The target was the putative transcriptional regulator Nlp from Gammaproteobacteria.

Target sequence: MADLDWHNAKIIAELRMKAQKSLRQLSEENELSPNTLAQALQRPYPKAERIIAAAIGVSPQTIWPSRYNTDGSTSRRKGKRSIAKSNPDYIAIEYKGGKK

Starting minibinder sequence: QRRRDERELRKILDKAEEFIPLYEGEDDPDDVYWELMDEFLDEAIEYAEQLARRQRRRGGGSGEESREDFLEYAWDEAERRLKRALRRRRKRRR

Predicted structure:
Amino acid sequence: MADLDWHNAKIIAELRMKAQKSLRQLSEENELSPNTLAQALQRPYPKAERIIAAAIGVSPQTIWPSRYNTDGSTSRRKGKRSIAKSNPDYIAIEYKGGKK
Amino acid sequence: QRRRDERELRKILDKAEEFIPLYEGEDDPDDVYWELMDEFLDEAIEYAEQLARRQRRRGGGSGEESREDFLEYAWDEAERRLKRALRRRRKRRR
Repeated sequence: MADLDWHNAKIIAELRMKAQKSLRQLSEENELSPNTLAQALQRPYPKAERIIAAAIGVSPQTIWPSRYNTDGSTSRRKGKRSIAKSNPDYIAIEYKGGKK
Repeated sequence: QRRRDERELRKILDKAEEFIPLYEGEDDPDDVYWELMDEFLDEAIEYAEQLARRQRRRGGGSGEESREDFLEYAWDEAERRLKRALRRRRKRRR
């Protein structure tokens, strides 16, 4: 029953269709560097996510359901270990040696 | 027709790649990448809306499926080609 996060192309297209802006334009309007909001496409970044979602006219959890709890609070990702899951080669190496 | 869509996408990508040599080696490659993607996406979204309109005229729904399918494909192709081309540019040293 978990919804999937939007594809990056959908996020950009919705921003262009609903707000008539690029991410760079939206960053500039918020007095951020041009690539700051694009970081939310790569990793959790709640402030950037709120700015993008507000411009599109939806909640951030609509775009990135995997990053939020059902009550709208940000997920701490304590049990998800997103780095470990997104980089299976690192997991296979048992790089737990960093703590060992 | 899918072959026509692929041909149009290739034209748009070829145009974007023509601009890569105009950016000098001092430009931040991430800034150049997003400028190229913005220009590419303007044209790709315009074409995707034509696909959506065609689907709506044929009674095939809202056209969202045609638009999304094309844009996801176009994004992945552009990301691969533009990042590869910009990586080659970085190796040339200014």

Binding was never measured; every structure and outcome here was predicted by computation.

## Design 1

The binder received W34->D in helix 2 and R67->K in helix 3. W34 had rested against target A38 and L41, while R67 had only grazed target M17. Predicted affinity fell, and the starting sequence remained the parent. The variant could not be placed reliably on the target. Trading a large aromatic ring for a small charged group at a hydrophobic patch was the likelier cause, though the changes were not separated.

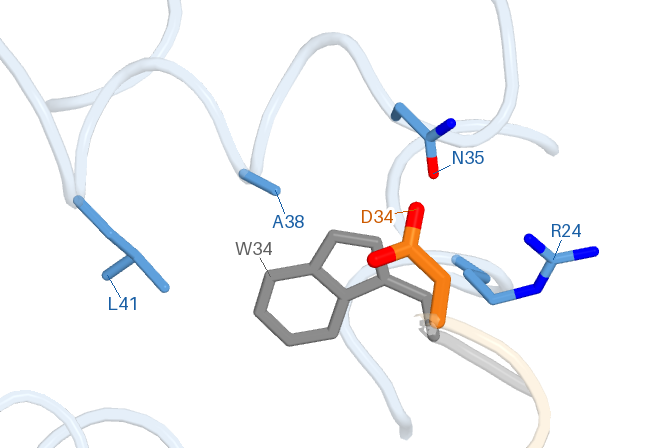
W34->D laid onto the parent's pose, with the old side chain in gray, the new one in orange and target R24, N35, A38 and L41 in blue. The close-ups each come from a single predicted structure, whose polar contacts are dashed; the discussion ignores those that don't recur across predictions.

## Design 2

I45->K in helix 2 was paired with E72->S in helix 3. I45 had lain against target R16, and E72 against target H7. Predicted affinity fell sharply, so both changes were dropped. No dependable binding pose emerged. Lysine may have been repelled by target R16, and serine may have been too short to cover H7.

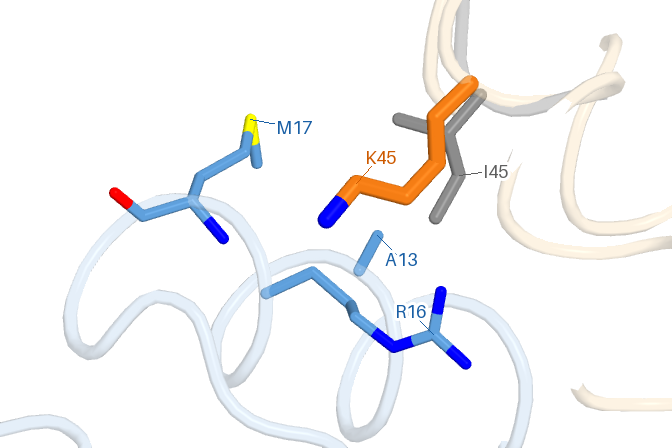
I45->K laid onto the parent's pose, near target A13, R16 and M17.

## Design 3

The changes were D38->E in helix 2 and W75->Y in helix 3. D38 had formed salt bridges with target R16 and R24, and W75 had covered target H7, N8, A9 and I12. Predicted affinity rose, making this the parent sequence.

E38 sat against target S22 and L23 and hydrogen-bonded to the backbone of L23 and R24. Its extra methylene probably let the carboxylate reach the free amide groups at the start of that helix. Y75 stayed on target H7, N8 and A9 and added a hydrogen bond to N8. Either change could have supplied the gain.

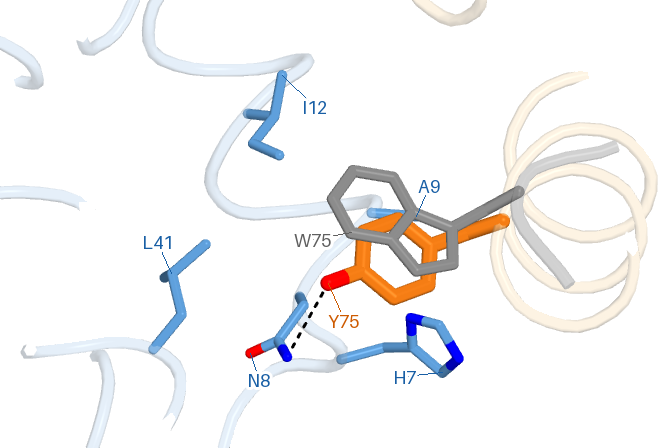
W75->Y beside target H7, N8, A9, I12 and L41.

## Design 4

Helix 2 received E35->Y and E38->D. E35 had brushed target R24, while E38 had touched target S22 and L23 and bonded to the backbone of L23 and R24. Predicted affinity fell, and the parent sequence was kept. In a shifted pose, Y35 met target N35, and D38 formed a salt bridge with target R24 but lacked the backbone bonds. This suggested that reach mattered at position 38 beyond charge alone, although the tyrosine may also have cost something.

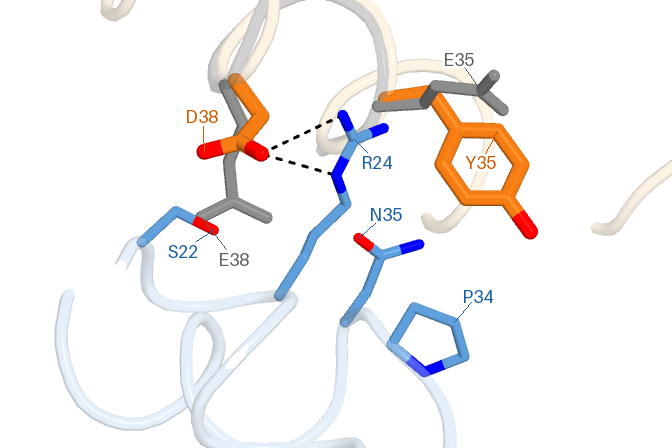
E38->D and E35->Y near target S22, R24, P34 and N35, with the parent laid onto the new pose.

## Design 5

L41->M and E49->Q were both made in helix 2. L41 had leaned on target I12, and E49 had made no lasting target contact. The pair raised predicted affinity and was carried forward. The binder shifted, with M41 reaching target A9 as well as I12, and Q49 just brushing target M17. Flexible methionine may have fitted this hydrophobic surface better than branched leucine, but its effect was not isolated.

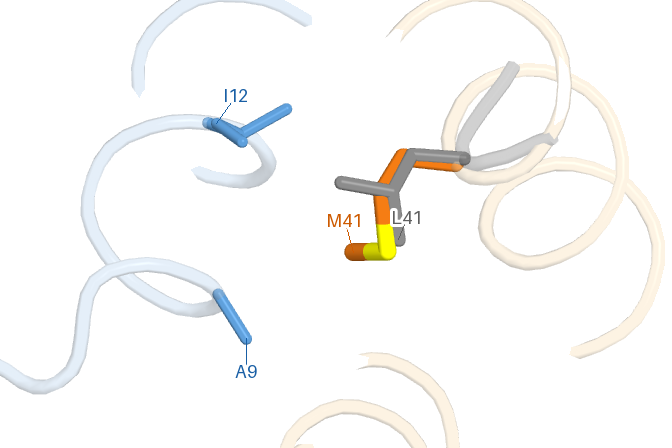
L41->M beside target A9 and I12, with the parent laid onto the new pose.

## Design 6

Helix 3 took R67->K and E72->R, at positions that had rested on target M17 and H7, respectively. Predicted affinity held about level, and neither change was kept. The pose moved, leaving K67 in faint contact with target M17 and R72 still against H7. Tolerance of the charge reversal suggested that a long polar side chain mattered more at position 72 than the sign of its charge.

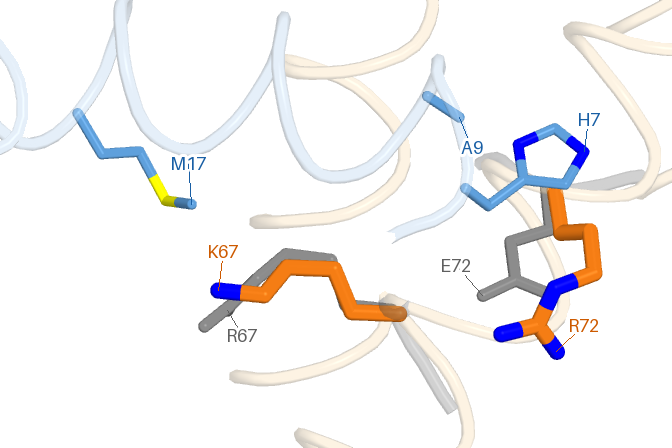
E72->R and R67->K with target H7, A9 and M17.

## Design 7

Y33->F in helix 2 was combined with K83->I in helix 3. Neither old residue had touched the target consistently. There was little change in predicted affinity, so the parent sequence stayed. The new side chains also made no steady contact. A shift in pose gave binder E35 a salt bridge with target R24, without evident net benefit.

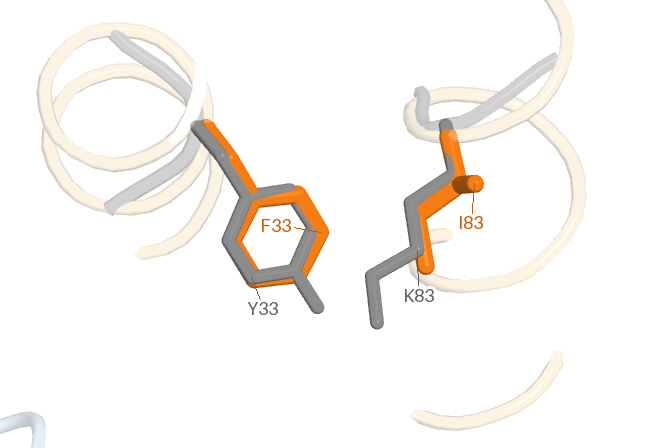
K83->I and Y33->F, with the parent laid onto the new pose and no target residue near enough to draw.

## Design 8

This design carried D31->E in helix 2 and K83->T in helix 3. D31 had touched and hydrogen-bonded to target N35, whereas K83 had no regular target partner. Predicted affinity was essentially unchanged, and the pair was set aside. In the shifted pose, E31 touched N35 without the hydrogen bond, and T83 found no partner. That bond therefore seemed dispensable.

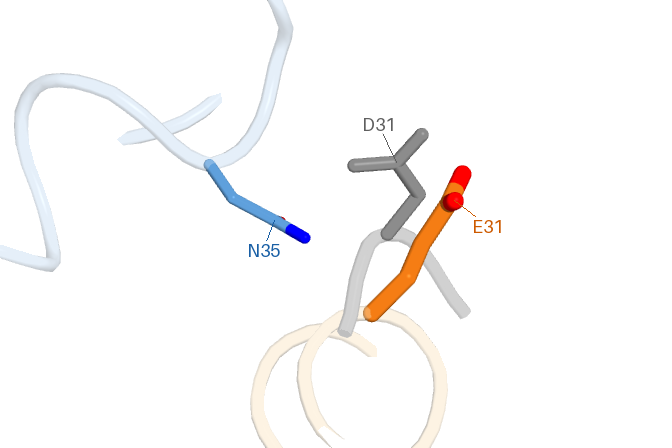
D31->E next to target N35.

## Design 9

E79->K and K83->I altered helix 3 residues that had lacked stable target contacts. Predicted affinity stayed about where it was, as did the choice of parent sequence. The binder moved, and K79 grazed target P88 and D89 while I83 grazed target Y90 and I93. These contacts near the target's C-terminus were probably too slight to matter.

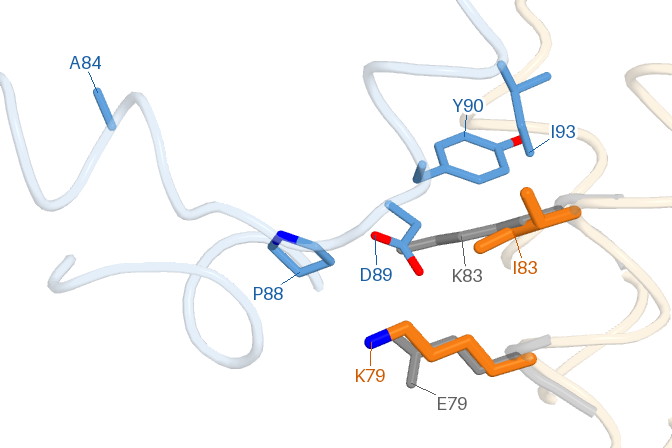
K83->I and E79->K with target A84, P88, D89, Y90 and I93.

## Design 10

E35->Q in helix 2 came with R87->W in helix 3. E35 had lain along target R24, and R87 had made no persistent target contact. No clear change in predicted affinity followed, and neither was retained. Despite a shift in pose, Q35 still lay along R24, while W87 did not engage the target. The contact with R24 apparently did not require a negative charge.

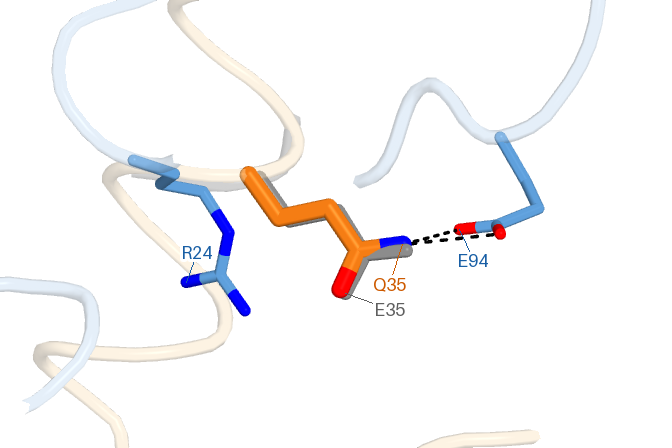
E35->Q near target R24 and E94, with the parent laid onto the new pose.

## Design 11

Helix 2 received E35->W and E38->W. E35 had rested on target R24, and E38 had sat against target S22 and L23, bonded to the backbone of L23 and R24. Predicted affinity fell steeply, and the design was discarded. In an altered pose, W35 stayed on R24 and W38 touched target I12 and L23, but the backbone hydrogen bonds were gone. Hydrophobic contact probably could not replace them, though the bulk at position 35 may have contributed.

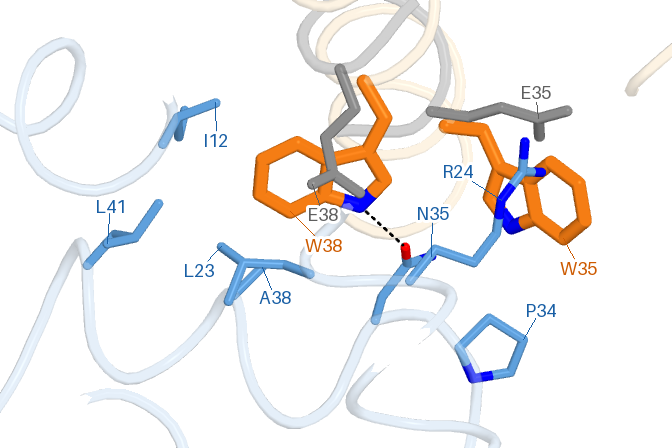
E38->W and E35->W among target I12, L23, R24, P34, N35, A38 and L41.

## Design 12

P21->E in helix 1 was paired with E68->M in helix 3. P21 had no steady partner on the target, and E68 had formed a salt bridge with target K10. Predicted affinity rose, and this became the parent sequence. The pose shifted, with M68 lying against K10 and E21 still off the interface. Methionine may have suited the lysine's hydrocarbon stem, or removing proline may have steadied helix 1; the design could not distinguish these.

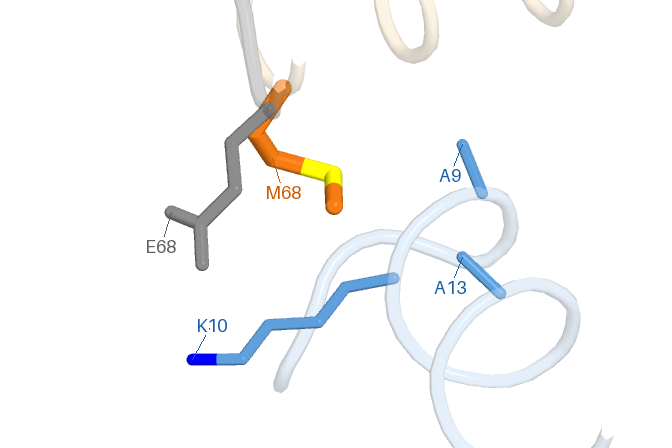
E68->M beside target A9, K10 and A13.

## Design 13

The changes were Y33->L and D42->Q, both in helix 2. Y33 had made no lasting target contact, while D42 had pressed against target R16 in a salt bridge. A fall in predicted affinity left the parent sequence in place. Q42 touched R16 without the salt bridge, L33 found no target partner, and binder W34 lost a contact with target N35. The missing charge pair was a plausible cause, but L33 might also have unsettled its neighbor W34.

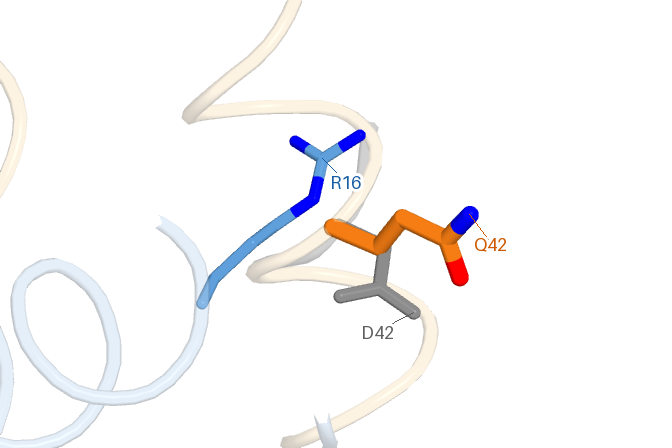
D42->Q next to target R16.

## Design 14

E35->R in helix 2 was combined with K91->R in helix 3. E35 had lain against target R24, and K91 had not engaged the target. Predicted affinity rose, and both changes entered the parent sequence. In the new pose, R35 rested on R24, bringing like charges close, while R91 made no steady contact and binder W34 lost its contact with target N35. Arginines can stack on one another, but these contacts did not explain the gain.

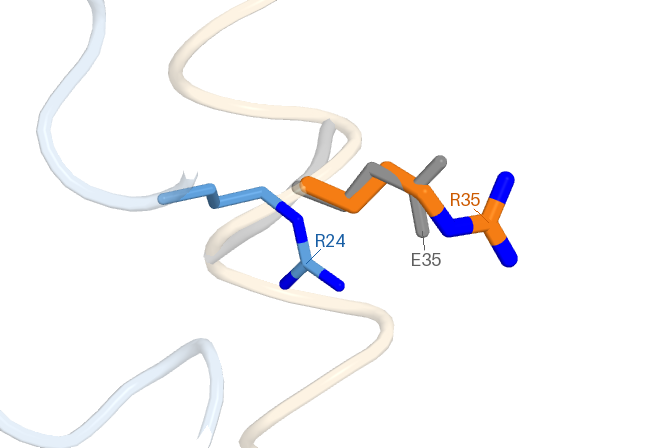
E35->R beside target R24, with the previous parent laid onto the new pose.

## Design 15

Y33->F in helix 2 and L82->I in helix 3 replaced residues with no consistent target contact. Predicted affinity fell, so neither was adopted. The new residues likewise stayed off the interface, leaving no explanation in the contacts. An effect on the binder's own fold was possible, since isoleucine favors helices less than leucine does.

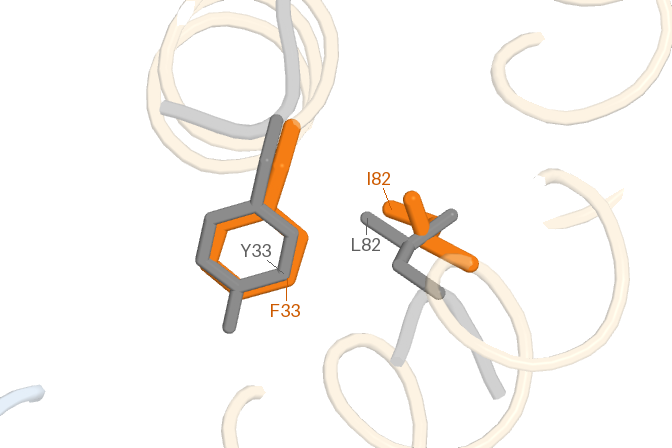
Y33->F and L82->I, with no target residue close enough to draw.

## Design 16

Helix 3 received E72->I and E79->K. E72 had rested against target H7, and E79 had lacked a stable target partner. The result was a large fall in predicted affinity, and the parent sequence was retained. No trustworthy pose was obtained. Because E79->K had been tolerated in design 9, position 72 was the stronger suspect. Isoleucine, like serine earlier, lacked the long polar side chain shared by glutamate and arginine.

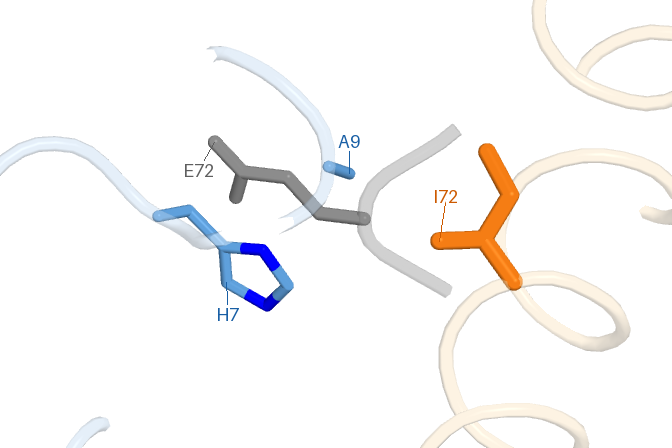
E72->I laid onto the parent's pose, near target H7 and A9.

## Design 17

D30->V and Y33->F were made in helix 2. D30 had only brushed target N35, and Y33 had no regular target contact. Predicted affinity fell, and both changes were dropped. The pose moved, but V30 still just brushed N35 and F33 gained no partner, so the contacts did not account for the loss. Aspartate may have suited the beginning of the helix better than valine.

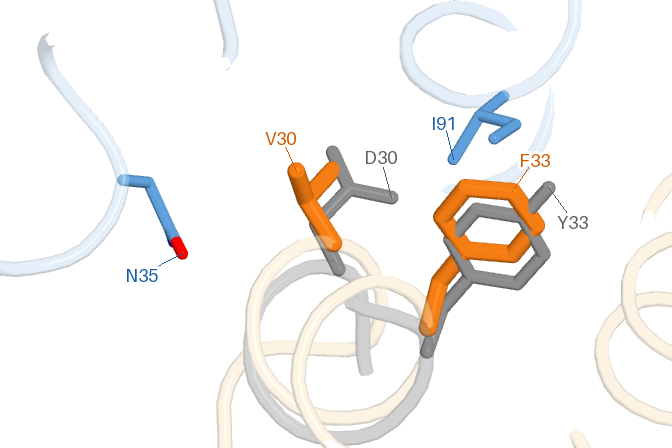
D30->V and Y33->F near target N35 and I91, with the parent laid onto the new pose.

## Final sequence and target preferences

Design 14 was the best overall, with a confidently modelled interface and predicted affinity far above the start. It carried P21->E, E35->R, D38->E, L41->M, E49->Q, E68->M, W75->Y and K91->R.

Final sequence: QRRRDERELRKILDKAEEFIELYEGEDDPDDVYWRLMEEFMDEAIEYAQQLARRQRRRGGGSGEESRMDFLEYAYDEAERRLKRALRRRRRRRR

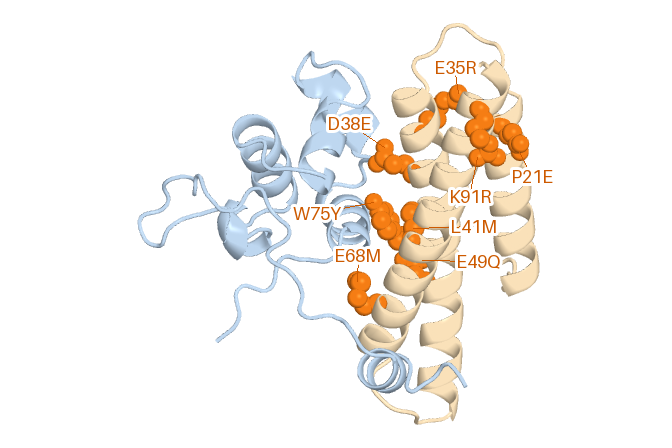
The final complex, with the target in pale blue, the binder in pale orange and side chains that differ from the start as orange spheres.

Since changes came in pairs, preferences at single positions remained inferences. On binder helix 2, the predictions favored glutamate at 38, long enough to reach the backbone of target L23 and R24, and an acid at 42 to pair with target R16. Around these they favored hydrophobic side chains: W34 on target A38, L41 and Q42, M41 on target A9 and I12, and I45 on target I12, A13 and R16. Position 35 accepted long polar residues against target R24, with arginine in the best design.

On helix 3, the predictions favored tyrosine at 75, covering target H7, N8, A9 and I12 and hydrogen-bonding to N8, along with methionine at 68 against target K10. Target H7 was best met by a long polar residue at 72, and it also formed a hydrogen bond with binder D76.

The predictions argued against aspartate at binder position 34, lysine at 45, a shorter or bulky residue at 38, loss of charge at 42, and serine or isoleucine at 72. Designs changing 83 or 87 gained nothing, and those changing 30, 33 or 82 mostly lost predicted affinity despite little direct contact with the target.